The binder covers a mostly helical face of a winged helix-turn-helix domain-containing protein from Pseudomonadota, a surface rich in arginine, with exposed nonpolar side chains and bordering loops.

Target: RARAEAGTEPQAAAPPAPRRAPDERRFAGFRLLPAERRLLDPAGAEVALTPMEFDLLLTLASNPGQVLTRDRLLRLTPGRPADPLDRSVDIRVTRLRRKLEPDPNNPTLIRTVRGQGYLFSPDG

Starting binder: QPPFKSMEEVLETLEQLVRELNPDAEEEVRRARRRFSSSDAYFDYLLDLYDELYEEEERRRRRQ

A model of the two together, with the target as the first chain:
Amino acid sequence: RARAEAGTEPQAAAPPAPRRAPDERRFAGFRLLPAERRLLDPAGAEVALTPMEFDLLLTLASNPGQVLTRDRLLRLTPGRPADPLDRSVDIRVTRLRRKLEPDPNNPTLIRTVRGQGYLFSPDG
Amino acid sequence: QPPFKSMEEVLETLEQLVRELNPDAEEEVRRARRRFSSSDAYFDYLLDLYDELYEEEERRRRRQ
């Protein structure tokens, strides 16, 4: 009944999610799709991100477990000189946390490393 | 943790960033501050405005 044919077809229904993009990243039930510039939540719904929020998340998620300095994250903003006093990265992290973390005041995905920068921890 | 101690501090910092990016937006921000009854809604508005102004400035540079 559910034999060969079910296995070969098409779970492929709507965004047969399962057809993994080569560069897809998964964390905490989210699916980040870099080529499409989309983020899907655990229920499969799209999470709205601004272009700069998306780039910040992609950079963090592409370097899991690595502390990324504030200076490196500021360079995501083309055409503006890196300025260690520029707090725009910290503000964008705050908004990302509100969109991704179960408790943004107690983050587990995007962690602060005081005095250094931020760390993406997909597994907690 | 970051040096931010409160959402009020975050909002003040974001207001400053908007002014630095486009001083002409200051009156719009001042009016918007009075329209929102919730800090979260105002925060979302300001960050959306900052991103729009940033993207517009990028387009302006490229149209040189």

All structures and binding effects here are predicted by computation, not measured. Each step mutates the reference, the best binder so far.

## Step 1: L14A

Problem: What does L14A do in the binder's helix 1?

Solution: Predicted binding is stronger. L14 packs against target I91, which alanine only grazes. However, binder L17 now reaches I91, V10 meets target T94, and Y54 hydrogen-bonds to the target's T77 backbone. The smaller residue probably lets its neighbors settle. L14A enters the reference.

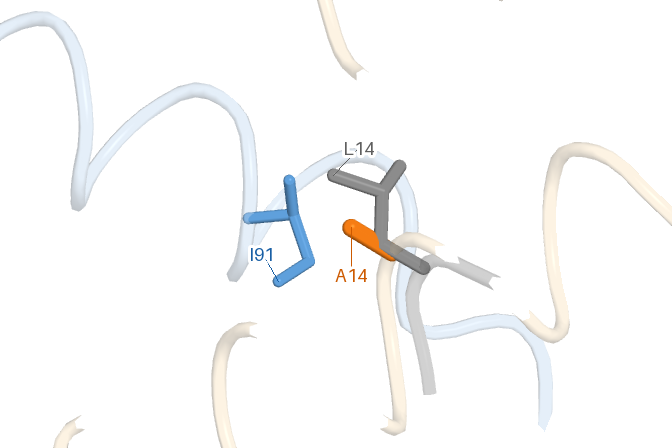
L14A beside target I91, with the old side chain gray, the new one orange and target residues blue. Here and below, any dashes link polar atoms that lie close in one sampled model; the text counts only contacts that most of the models share.

## Step 2: D48W+R63A

Problem: How does D48W+R63A, in helix 3, fare?

Solution: Computed binding goes up. D48's salt bridge to target R95 disappears and tryptophan merely brushes target T50, but binder D40 now pairs with R95. Position 63 has no lasting target contact before or after. Neither mutation can be credited alone, and both are carried forward.

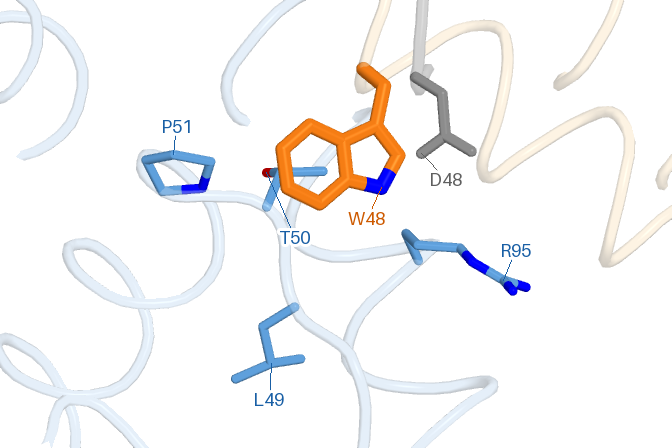
D48W with target L49, T50, P51 and R95.

## Step 3: L21R

Problem: What follows from L21R in helix 1?

Solution: The predicted effect is strongly negative, and no reliable pose emerges. L21 only skims target R80. Arginine might repel that residue or disturb the binder's own packing.

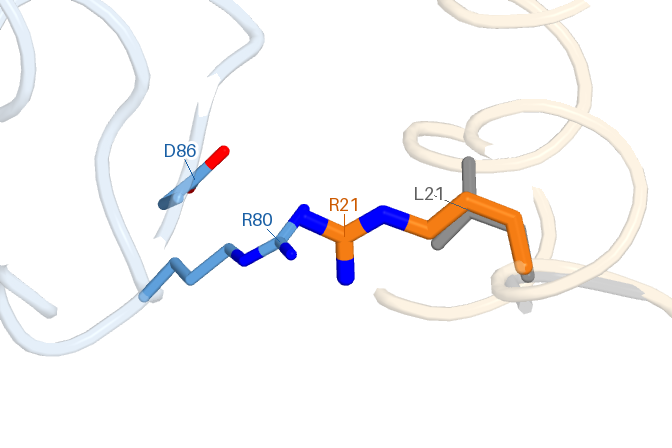
L21R overlaid on the reference pose, near target R80 and D86.

## Step 4: D40W+D44W

Problem: What happens with D40W+D44W in helix 3?

Solution: Computed binding drops sharply, leaving the binder's placement uncertain. D40 forms salt bridges with target R95 and R98, and D44 with R95 and K99. Bulky, neutral tryptophans cannot replace these, a likely cause, though their separate effects are unknown.

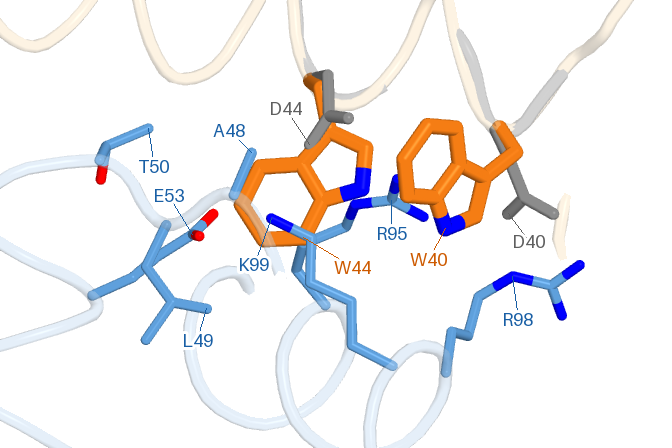
D40W+D44W overlaid on the reference pose, near target R95, R98 and K99.

## Step 5: F4Y

Problem: How does F4Y affect the binder's N-terminal loop?

Solution: Predicted binding is much weaker, without a trustworthy pose. F4 rests against target R87, D90 and I91. Tyrosine adds just a hydroxyl, which may lack room or a hydrogen-bonding partner there.

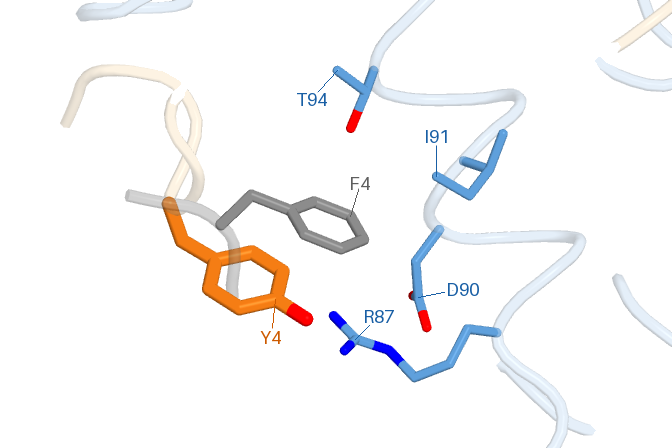
F4Y overlaid on the reference pose, with target R87, D90, I91 and T94.

## Step 6: L17K

Problem: What does L17K bring to helix 1?

Solution: The predicted effect is heavily negative, and the binder cannot be placed with confidence. L17 lies against target S88 and I91. Lysine would probably bury a charge in this contact, close to the target's arginines.

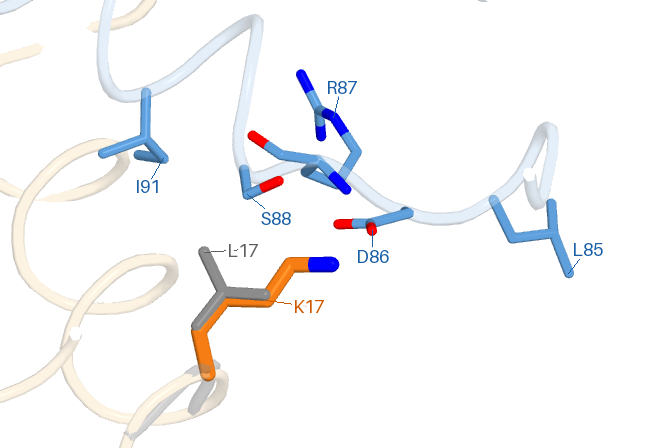
L17K overlaid on the reference pose, with target R87, S88 and I91.

## Step 7: A14V+F43L

Problem: What comes of A14V+F43L, spanning helices 1 and 3?

Solution: Computed binding goes far down. Valine, like alanine, touches target I91. F43 spans target I91, T94, R95 and R98, while leucine reaches only I91 and R95. Binder M7, V10 and L17 also lose contacts. Crowding at 14, lost ring surface at 43, or both could be responsible.

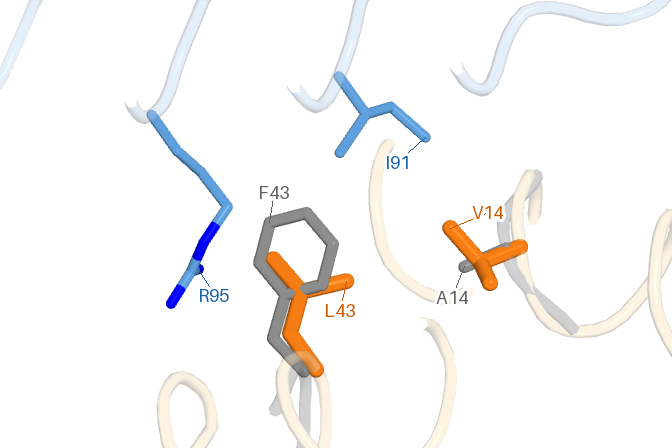
A14V+F43L with target I91 and R95, the old binder overlaid on the new pose.

## Step 8: P3I

Problem: What is the effect of P3I in the N-terminal loop?

Solution: Predicted binding is far weaker. Proline has no persistent target contact, whereas isoleucine meets target D90 and Y118, and binder Q1 gains a backbone hydrogen bond to target T112. These gains do not explain the result; proline's rigidity may help shape the loop.

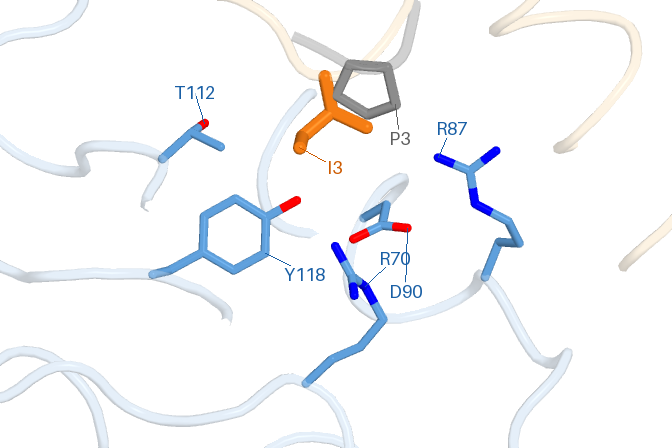
P3I with target R87, D90, T112 and Y118.

## Step 9: E58D

Problem: How does E58D, late in helix 3, compare?

Solution: Computed binding goes down. E58 lies against target G79, but the shorter aspartate keeps no stable contact. Lost reach or aspartate's poorer fit to a helix could account for this.

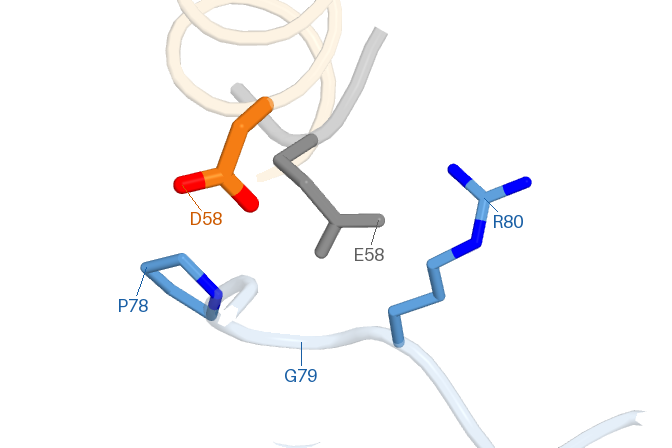
E58D beside target P78, G79 and R80.

## Step 10: A14L

Problem: What does A14L do, restoring the original helix 1 residue?

Solution: The predicted effect is strongly negative. Both residues touch target I91, but with leucine, binder L17 loses I91 and F43 loses target T94 and R98, despite new contacts from binder V10 and L47. As in step 1, bulk here seems to displace neighboring contacts.

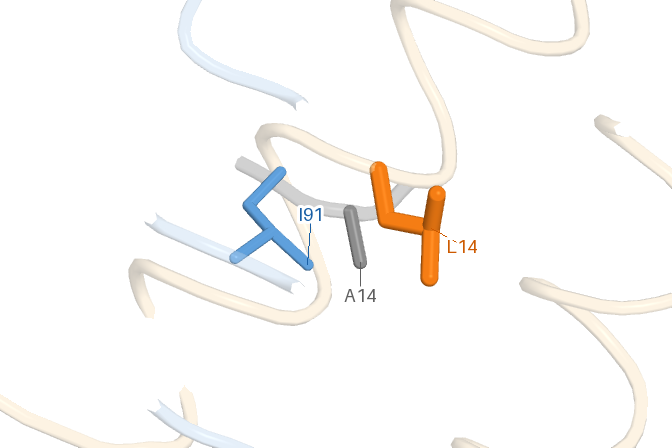
A14L beside target I91.

## Step 11: D51T

Problem: What results from D51T in helix 3?

Solution: Computed binding falls steeply, and the pose is unresolved. D51 hydrogen-bonds to target T50, packs against M52 and forms a salt bridge with R92. Neutral threonine cannot make that bridge, a plausible reason.

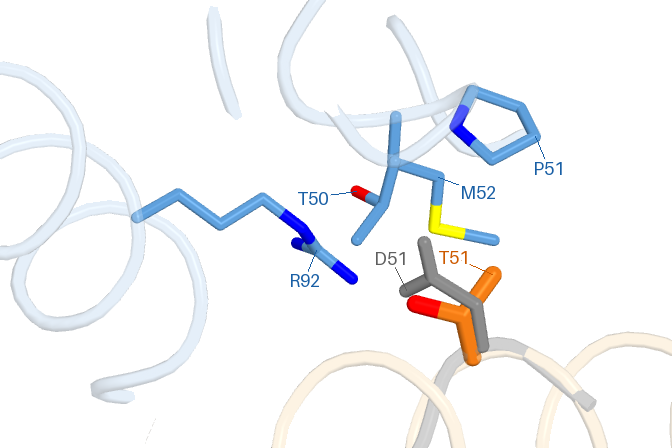
D51T overlaid on the reference pose, with target T50, M52 and R92.

## Step 12: D44E

Problem: What does lengthening a helix 3 acid through D44E do?

Solution: Predicted binding is much weaker. Aspartate bridges target R95 and K99, despite sitting near the like-charged E53. Glutamate packs against R95 and keeps only that bridge. Charge alone seems insufficient, so length probably matters too.

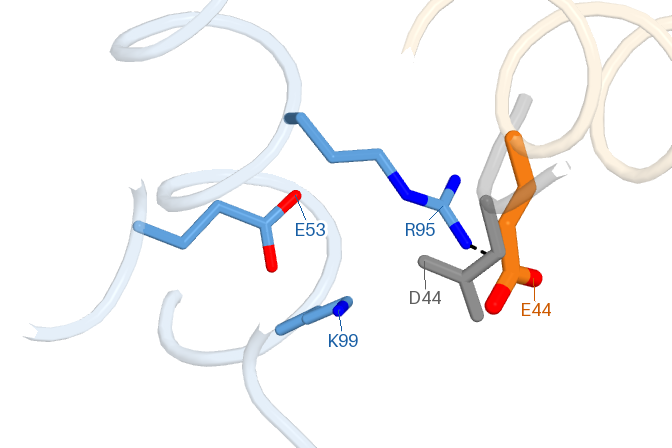
D44E with target E53, R95 and K99.

## Step 13: D44Q

Problem: How does D44Q fare at the same position?

Solution: The predicted effect is sharply negative, with no dependable pose. Glutamine has glutamate's length but no charge for salt bridges to target R95 or K99. Together, these variants suggest a need for a short acid.

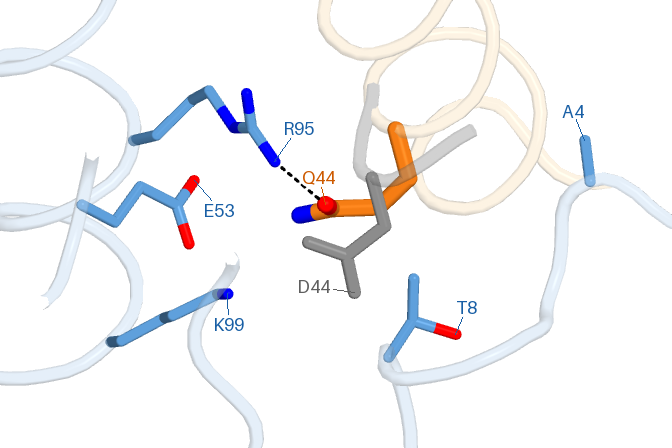
D44Q overlaid on the reference pose, with target E53, R95 and K99.

## Step 14: L47A

Problem: What does L47A do in the middle of helix 3?

Solution: Computed binding goes up. Leucine touches target I91 and R95, alanine only R95. Binder M7, V10 and A14 lose contacts, but D40 packs against target R98, D44 bridges to R98, and D51 packs against target T50. Less bulk may seat helix 3 better. L47A joins the reference.

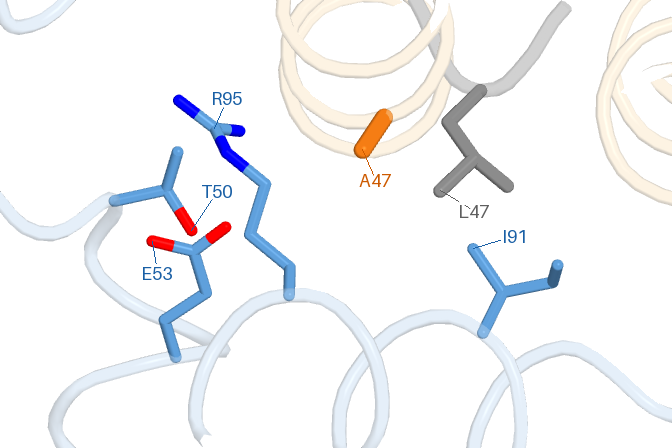
L47A with target T50, E53, I91 and R95.

## Step 15: D51E

Problem: What does lengthening a helix 3 acid through D51E do?

Solution: Predicted binding is stronger. Glutamate preserves aspartate's contacts with target T50, M52 and R92 and adds a hydrogen bond to the M52 backbone. That extra reach apparently outweighs the loss of D40's packing and D44's bridge at target R98. D51E is kept.

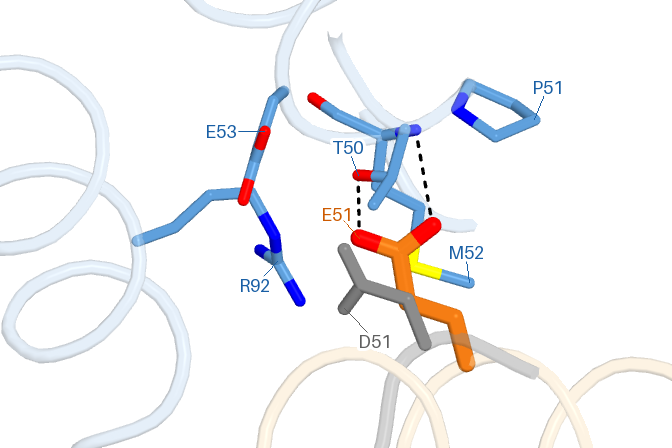
D51E with target T50, M52, E53 and R92.

## Step 16: T13V+E58L

Problem: What follows from T13V+E58L, in helices 1 and 3?

Solution: Computed binding goes down steeply. T13 packs against target R87 and I91, valine against I91 alone. E58 grazes target P78 and G79, leucine only P78. Binder Y54 also loses its hydrogen bond to the target's T77 backbone. Either mutation could be responsible.

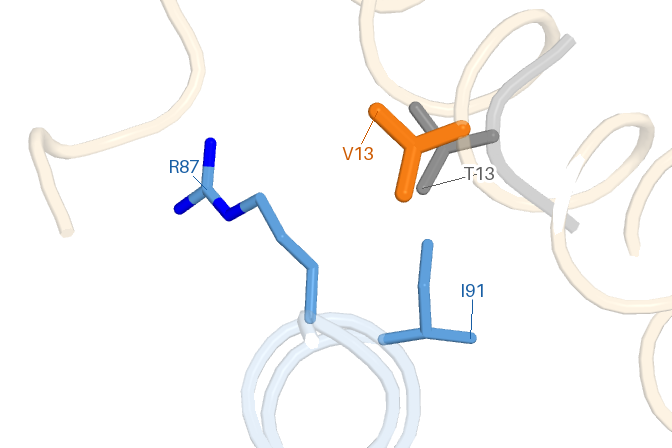
T13V with target R87 and I91.

## What the target wants

The best design comes from step 15 and carries L14A+L47A+D48W+D51E+R63A. Its predicted binding is far stronger than the starting binder's, with a confidently modelled interface.

Final binder: QPPFKSMEEVLETAEQLVRELNPDAEEEVRRARRRFSSSDAYFDYLAWLYEELYEEEERRRRAQ

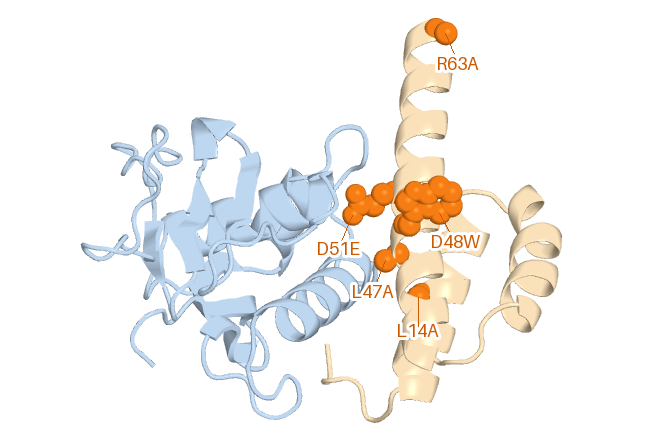
The final complex, with the target pale blue, the binder pale orange and side chains that differ from the start as orange spheres.

The predictions favor covering target I91 and its surroundings with binder F4, T13, L17 and F43, while keeping positions 14 and 47 small. They favor acids facing the target's arginines: binder D40 at R98, the short D44 at R95, and the longer E51 at R92, where it also hydrogen-bonds to T50 and M52. Binder Y50, Y54 and R61 add hydrogen bonds to the target's T77–R80 loop.

They disfavor positive charge at binder positions 17 and 21, a hydroxyl on F4, isoleucine in place of P3, shortening E58, and neutralizing 44 or 51. Extra contacts alone do not ensure stronger predicted binding, and each side chain has to leave room for its neighbors.